# Nanobody mutations against a Methylophilaceae DNA methylase

This site on a DNA methylase from Methylophilaceae posed a problem of mixed chemistry. Its helices and loops combined charged and polar side chains with hydrophobic ones, so a binder had to cover nonpolar surface while replacing the hydrogen bonds that polar groups would otherwise make with water.

Target sequence: MMRKKISAKDLNIKVDSGKEQALFKWFLASYLFGHRISQQIAVRTWQVFMDNGLTSAQKIAGQSWQHLVDLLGEGHYKRYDESTARNLLEMATFLQIRYQGKISHLIQTADNKNALSAKLQEIKGVGPKVSEIFLREIRL

Starting nanobody: QVQLVESGGGLVQAEGSLRLSCLVSGDTISDYVLGWYRQAPGKQREFVARIDFADRTEYADSVRGRFTISKDNSKKTLYLQMGSLQPEDTAVYYCRLKKYRSYWGQGTQVTVSS

Folding the sequences together gives this model.
Amino acid sequence: MMRKKISAKDLNIKVDSGKEQALFKWFLASYLFGHRISQQIAVRTWQVFMDNGLTSAQKIAGQSWQHLVDLLGEGHYKRYDESTARNLLEMATFLQIRYQGKISHLIQTADNKNALSAKLQEIKGVGPKVSEIFLREIRL
Amino acid sequence: QVQLVESGGGLVQAEGSLRLSCLVSGDTISDYVLGWYRQAPGKQREFVARIDFADRTEYADSVRGRFTISKDNSKKTLYLQMGSLQPEDTAVYYCRLKKYRSYWGQGTQVTVSS
Repeated sequence: MMRKKISAKDLNIKVDSGKEQALFKWFLASYLFGHRISQQIAVRTWQVFMDNGLTSAQKIAGQSWQHLVDLLGEGHYKRYDESTARNLLEMATFLQIRYQGKISHLIQTADNKNALSAKLQEIKGVGPKVSEIFLREIRL
Repeated sequence: QVQLVESGGGLVQAEGSLRLSCLVSGDTISDYVLGWYRQAPGKQREFVARIDFADRTEYADSVRGRFTISKDNSKKTLYLQMGSLQPEDTAVYYCRLKKYRSYWGQGTQVTVSS
């Protein structure tokens, strides 16, 4: 069965606006899509995060590990839910410390997509697949 | 509409100094990365220096120790102080403001005679 790639437009994320919230929403979606979990579960889980206002690194860093596990469970994102919750907290803290909590600041520090991919992969839980998905929507 | 205008280029003898300015209009600059790039005839545009939203700076190896990037957020102006200039520094110098996309100035010519 062939699956359609989910774009930022499909999730109603206006990445071209360049606004931090839109960029972070797409980054979080890419984060969830880039693992060995079905696209349907990743979209459902992303929507649970949006419904709970987790639209910035600051908001995620303010969550307990257990609450993130519970939210992942609501999305049926259950394989590796505990490690994903930990990685999300580490990712959010990394952005707060290095980039003032803004994915847009990380993007600004890279001259090209190769450099941006390398910087993205410094984030806990961001491998080549997460980076590739995120960069589909980013114009430098 | 964001616009960038460079000034301060010109002809200078080797070992001389110049100070480039880049005035930004249409937005503030404090929350963005700004930089200087240069392009010599027949070459690709290359990175010279950048300053970010936390005032962290980075320099190309070829200019480290000779050039200093700075900015004044209230004046919306980016600067490049160039010292110990060599003929190899001859190029058109461009300033860049990077938000989600990049905005570039028109460039200012720097010519270093031997």

Every structure and binding judgment here came from computation, with no experiment behind it. Residues are numbered sequentially along each chain, without an antibody numbering scheme. Each step was built on and compared with the current lead, initially the starting nanobody, and its mutations were dropped unless it took the lead.

## Step 1: phenylalanine 53 to tryptophan

Binder Phe53, in CDR2, lay against target Tyr99, Gln100, His105 and Thr109. Enlarging it to tryptophan was computed to be unfavorable. The complex could not be modelled reliably, so poor accommodation of the larger ring in this background was only a guess.

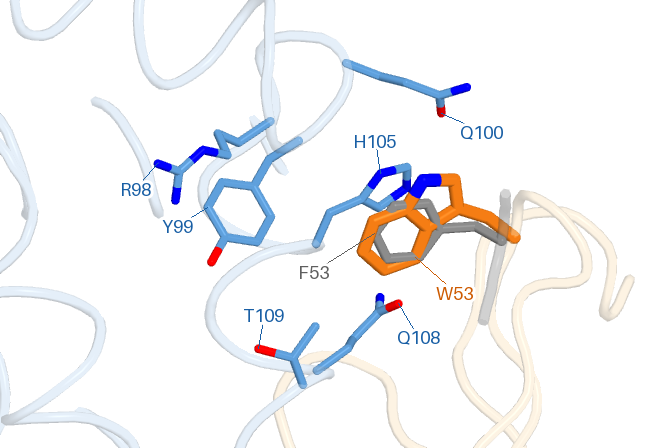
Phenylalanine 53 to tryptophan, with the old side chain gray, the new one orange, and target residues including Tyr99 and His105 blue. Throughout, dashed lines are the polar contacts of just the one model drawn; the text counts only contacts that most of the models share.

## Step 2: valine 33 to threonine, alanine 54 to leucine, arginine 56 to isoleucine

Binder Val33, in CDR1, met target Gln108 through packing and a backbone hydrogen bond. In CDR2, Ala54 grazed target Gln100, while Arg56 bonded to the backbone of target Arg98, close to its like charge. Predicted affinity was lower. No dependable structure emerged, and the three effects could not be separated.

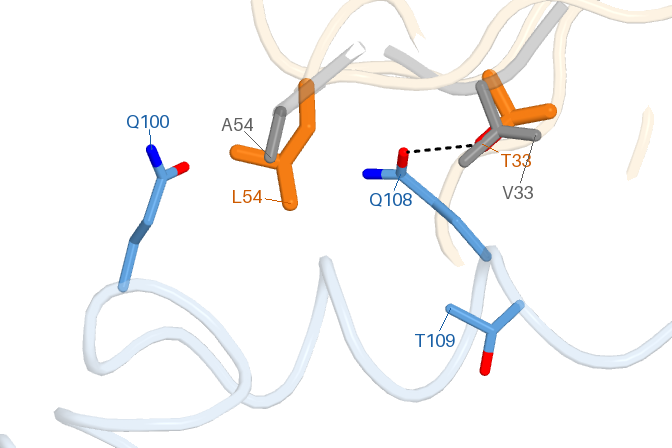
Valine 33 to threonine and alanine 54 to leucine, near target Gln100, Gln108 and Thr109.

## Step 3: aspartate 31 to glycine

In CDR1, Asp31 formed a salt bridge with target Lys102 and hydrogen bonds with target His105. Glycine was computed to be unfavorable. The binder's placement became uncertain, plausibly because the carboxylate had helped anchor it.

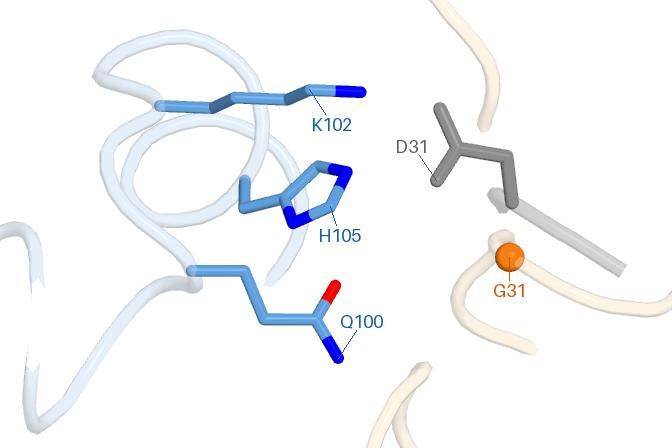
Aspartate 31 to glycine, beside target Lys102 and His105.

## Step 4: phenylalanine 53 to glutamate, lysine 98 to tyrosine

Binder Phe53 covered the patch around target Tyr99. Lys98, in CDR3, hydrogen-bonded to the backbone of target Ile107 and Ala110 and rested against Gln108. The pair lowered predicted affinity and left no trustworthy model. Losing either the aromatic packing or the charged donor could have been responsible.

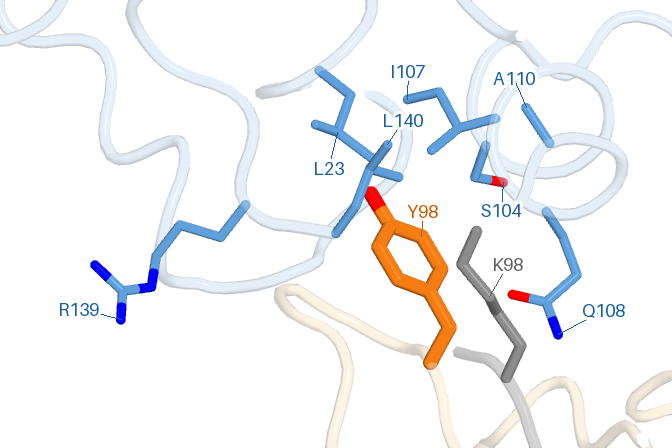
Lysine 98 to tyrosine, near target Ile107, Gln108 and Ala110.

## Step 5: valine 33 to threonine

Binder Val33, which sat against target Gln108, was now mutated alone. Threonine was computed to be unfavorable. Without a reliable complex, the cost of exchanging a methyl group for a hydroxyl went unexplained.

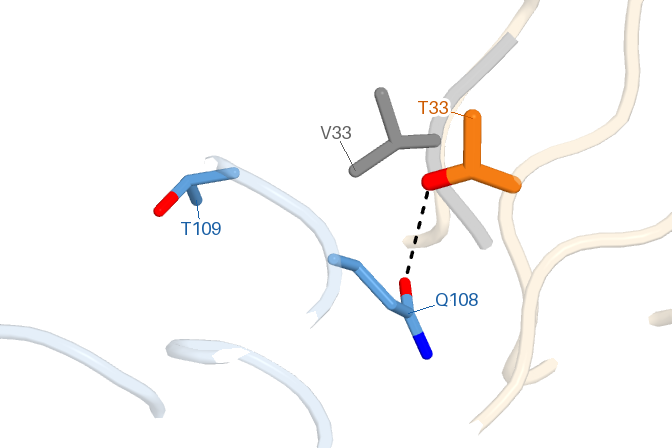
Valine 33 to threonine, beside target Gln108 and Thr109.

## Step 6: phenylalanine 53 to alanine, alanine 54 to isoleucine, lysine 98 to glutamine

Binder Phe53 and, marginally, Ala54 met the surface around target Gln100, while binder Lys98 bonded to the target backbone. Predicted affinity fell, and the binding geometry was unresolved. Removing the ring or the charge probably mattered, although neither was isolated.

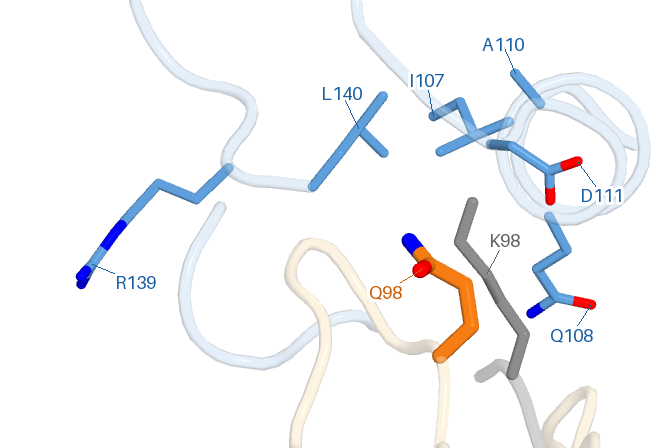
Lysine 98 to glutamine, near target Ile107, Ala110 and Asp111.

## Step 7: lysine 98 to arginine

Binder Lys98 donated hydrogen bonds to the backbone of target Ile107 and Ala110. With arginine, predicted affinity was higher, and this variant became the current lead.

Arginine kept both bonds and the packing against target Gln108. Its broad guanidinium group may have reached the two carbonyls with better geometry than a single ammonium group. Elsewhere, binder Arg56 no longer crowded the positive charge of target Arg98.

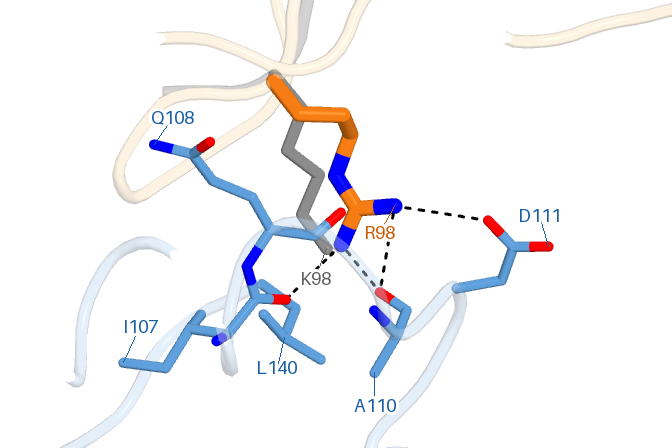
Lysine 98 to arginine, with target Ile107, Gln108, Ala110 and Asp111.

## Step 8: tyrosine 32 to histidine, valine 33 to threonine, phenylalanine 53 to tryptophan

In CDR1, Tyr32 brushed target Gln108 and Val33 pressed against it, while binder Phe53 occupied the patch around target Tyr99. Predicted affinity was essentially unchanged, so the current lead stood.

Binder Thr33 added a hydrogen bond to target Gln108, and Trp53 added one to target His105. Among other shifts, binder Tyr100 traded backbone bonds at target Glu137 and Arg139 for one at Asp16. Gains and losses may have cancelled.

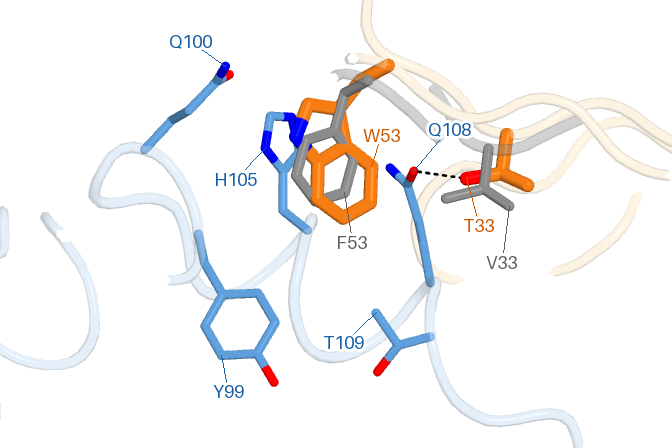
Phenylalanine 53 to tryptophan and valine 33 to threonine, near target Tyr99, His105 and Gln108.

## Step 9: lysine 99 to arginine

Lys99, in CDR3, made only glancing contact with target Gln108. Arginine was computed to be strongly unfavorable, and no convincing complex formed. The lysine's sparse contacts did not explain so large a penalty.

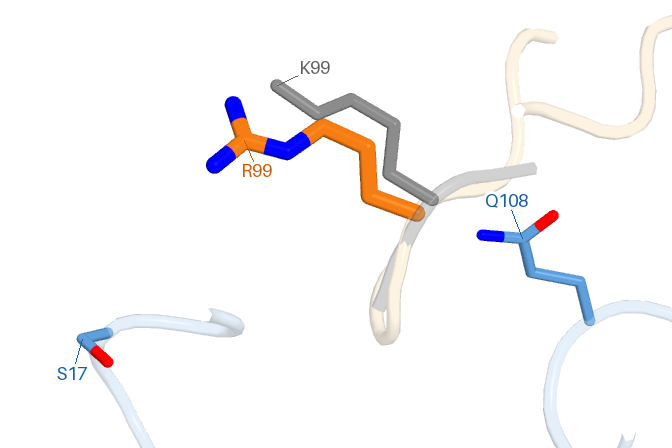
Lysine 99 to arginine, with target Ser17 and Gln108.

## Step 10: arginine 101 to tyrosine

Arg101, also in CDR3, scarcely reached target Arg139. Tyrosine was computed to be favorable and joined the current lead.

It hydrogen-bonded to the backbone of target Asp16. That bond, perhaps helped by removing a positive charge near target Arg139, apparently outweighed losses that included the bonds from binder Val33 to target Gln108 and binder Tyr100 to target Glu137.

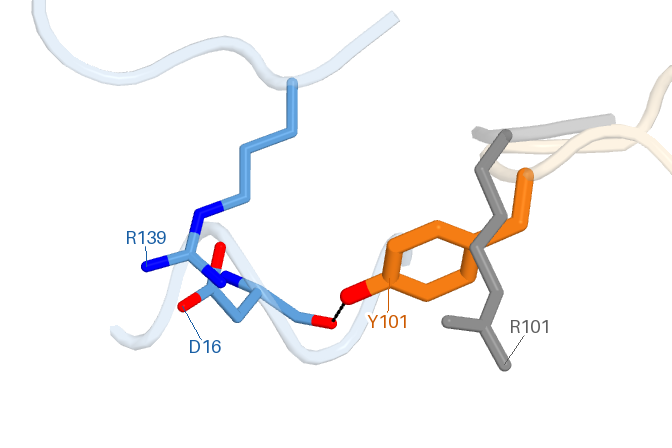
Arginine 101 to tyrosine, near target Asp16 and Arg139.

## Step 11: tyrosine 100 to asparagine

Tyr100, in CDR3, nestled against target Gly18, Leu23 and Ile138 and bonded to the backbone of Arg139. Predicted affinity was far lower with asparagine. The binder could not be placed with confidence, probably because a short polar amide could not replace the ring on this nonpolar surface.

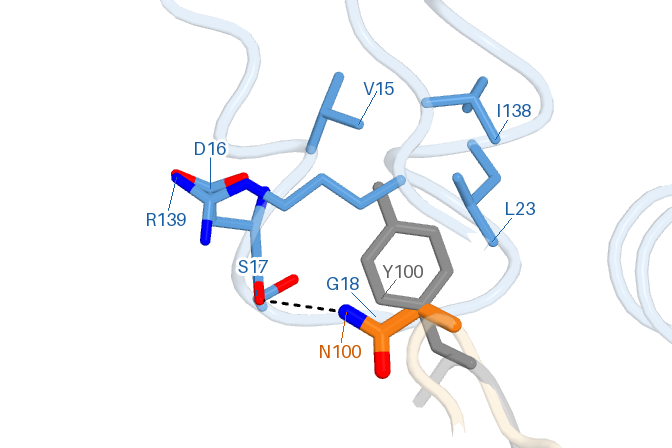
Tyrosine 100 to asparagine, among target Gly18, Leu23 and Ile138.

## Step 12: valine 33 to threonine, phenylalanine 53 to tryptophan, lysine 99 to serine

Binder Val33 leaned on target Gln108, which binder Lys99 only skimmed, and Phe53 contacted target Tyr99, His105 and Thr109. Together the mutations raised predicted affinity, and all three entered the current lead.

Thr33 made backbone and side-chain hydrogen bonds with target Gln108, Trp53 covered target Tyr99, Gln100 and His105, and Ser99 remained peripheral. Binder Tyr37 and Arg50 lost their bonds to target Asp111. Threonine and tryptophan had each been unfavorable alone in the starting nanobody, which suggested a dependence on context, but no single mutation could be credited.

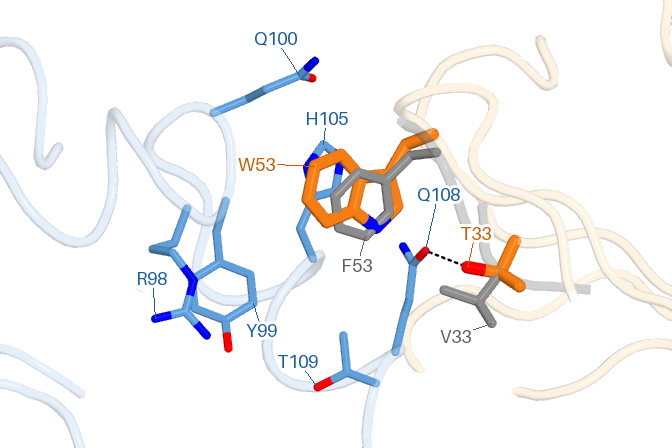
Phenylalanine 53 to tryptophan and valine 33 to threonine, with target Tyr99, Gln100, His105 and Gln108.

## Step 13: tyrosine 32 to leucine

Binder Tyr32 lay at the fringe of target Gln108. Leucine was computed to be unfavorable. It made equally little contact, and binder Asp31 and Arg50 even regained bonds to the target, so the contacts did not account for the result.

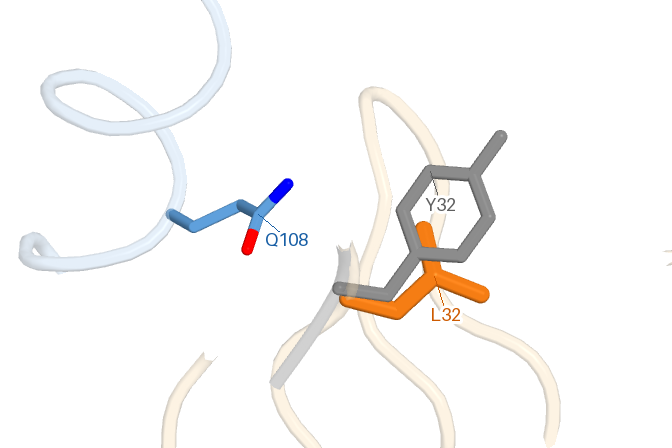
Tyrosine 32 to leucine, beside target Gln108.

## Step 14: threonine 33 to proline, arginine 98 to serine, tyrosine 100 to arginine

Binder Thr33 bonded to target Gln108, binder Arg98 to the target backbone, and Tyr100 covered target Leu23 and Ile138. Predicted affinity dropped sharply, with no credible docked arrangement. Each mutation had a plausible cost: proline lacks a backbone donor, serine has little reach, and arginine brings charge to a hydrophobic patch.

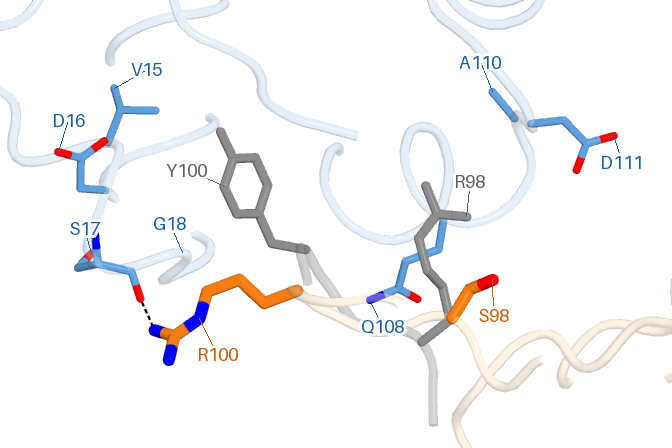
Tyrosine 100 to arginine and arginine 98 to serine, near target Gly18, Gln108 and Ala110.

## Step 15: tryptophan 53 to leucine, arginine 98 to leucine, tyrosine 100 to arginine

Binder Trp53 and Tyr100 packed around target Tyr99 and Leu23, respectively, while binder Arg98 held the target backbone. The combination was computed to be highly unfavorable. No reliable geometry resulted, perhaps because two rings and a backbone anchor disappeared together.

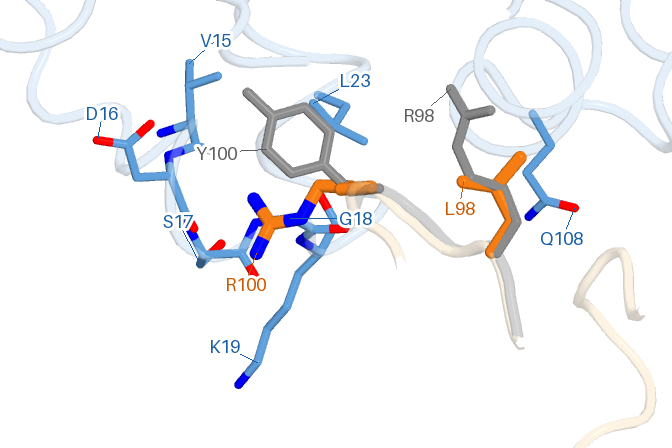
Tyrosine 100 to arginine and arginine 98 to leucine, laid onto the earlier design's pose near target Gly18, Leu23 and Gln108.

## Step 16: tyrosine 100 to phenylalanine

Binder Tyr100 combined ring packing with a hydrogen bond to the backbone of target Arg139. Removing its hydroxyl lowered predicted affinity. Phenylalanine still met target Gly18, Leu23 and Ile138 and added Val15, but the bond was gone. The penalty was smaller than with asparagine, suggesting that both ring and hydroxyl contributed.

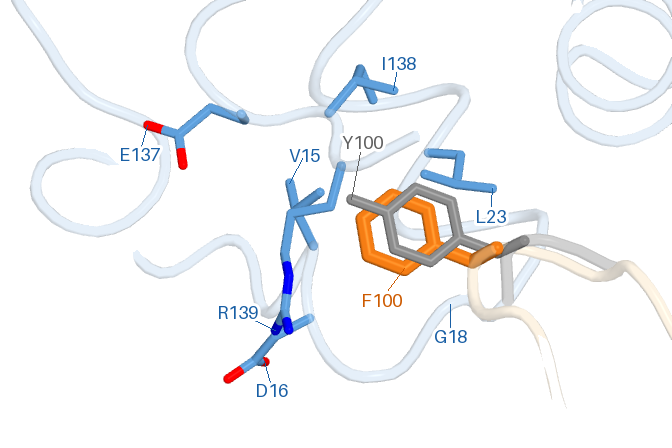
Tyrosine 100 to phenylalanine, among target Val15, Leu23, Ile138 and Arg139.

## Step 17: tyrosine 32 to arginine, arginine 98 to leucine, tyrosine 101 to aspartate

Binder Tyr32 grazed target Gln108, while binder Arg98 and Tyr101 bonded to the target backbone. Predicted affinity was much lower. Leu98 still touched target Gln108 but lost the bonds to Ile107 and Ala110, and Asp101 lay against target Arg139 without bonding to Asp16. Those missing bonds were a likely cause, though their shares were unknown.

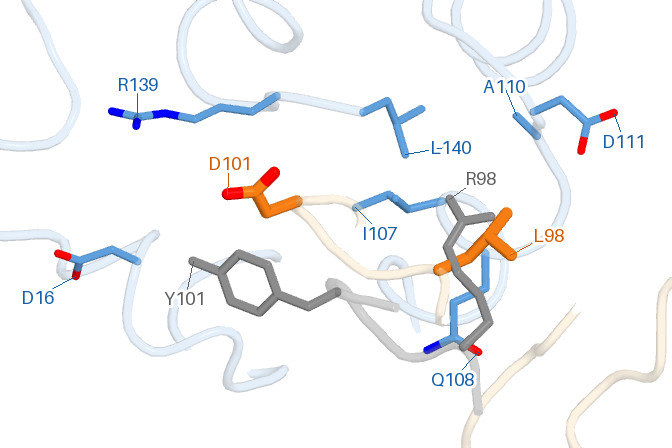
Arginine 98 to leucine and tyrosine 101 to aspartate, with target Asp16, Ile107, Ala110 and Arg139.

## Step 18: tyrosine 32 to histidine, serine 102 to threonine

Binder Tyr32 had minimal contact with target Gln108, and Ser102, in CDR3, had no consistent target partner. The pair was computed to be favorable and became the current lead. Neither residue gained contacts, but binder Asp31 recovered a hydrogen bond to target His105. An indirect effect on loop shape was possible, from either mutation.

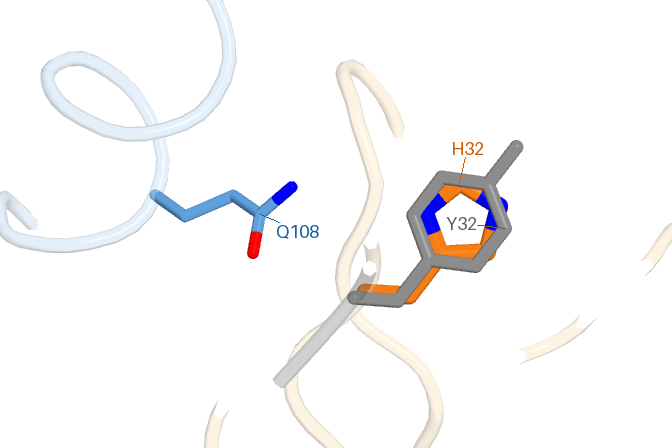
Tyrosine 32 to histidine, beside target Gln108.

## The combined mutations and what the predictions favored

The step 18 design was the best overall, with far higher predicted affinity than the start and a moderately confident modelled interface. Its new residues were His32, Thr33, Trp53, Arg98, Ser99, Tyr101 and Thr102.

Final nanobody: QVQLVESGGGLVQAEGSLRLSCLVSGDTISDHTLGWYRQAPGKQREFVARIDWADRTEYADSVRGRFTISKDNSKKTLYLQMGSLQPEDTAVYYCRLRSYYTYWGQGTQVTVSS

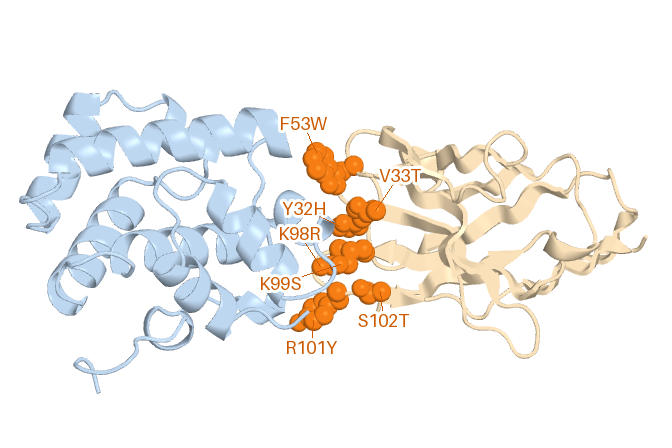
The whole final complex, with the target pale blue, the binder pale orange, and side chains that differ from the start as orange spheres.

The predictions favored CDR3 side chains that could hydrogen-bond to the target backbone. Binder position 98 preferred arginine, which reached target Ile107 and Ala110 and ultimately joined binder Arg96 in salt bridges to target Asp111. Position 100 preferred tyrosine, with a ring for target Leu23 and Ile138 and a hydroxyl for Arg139. Tyrosine at binder position 101 added a bond to target Asp16.

In the other loops, the models favored aspartate at 31 opposite target Lys102 and an aromatic residue at 53 against target Tyr99 and His105. Binder Trp53 and Thr33, the latter bonding to target Gln108, advanced only together and alongside Ser99 in an already altered CDR3.

The predictions argued against glycine at binder position 31, leucine at 32, arginine at 99 and replacing Tyr100, as well as every tested combination that removed the positive charge at 98. Even lightly contacting positions changed predicted affinity, so they could not be treated as free to vary.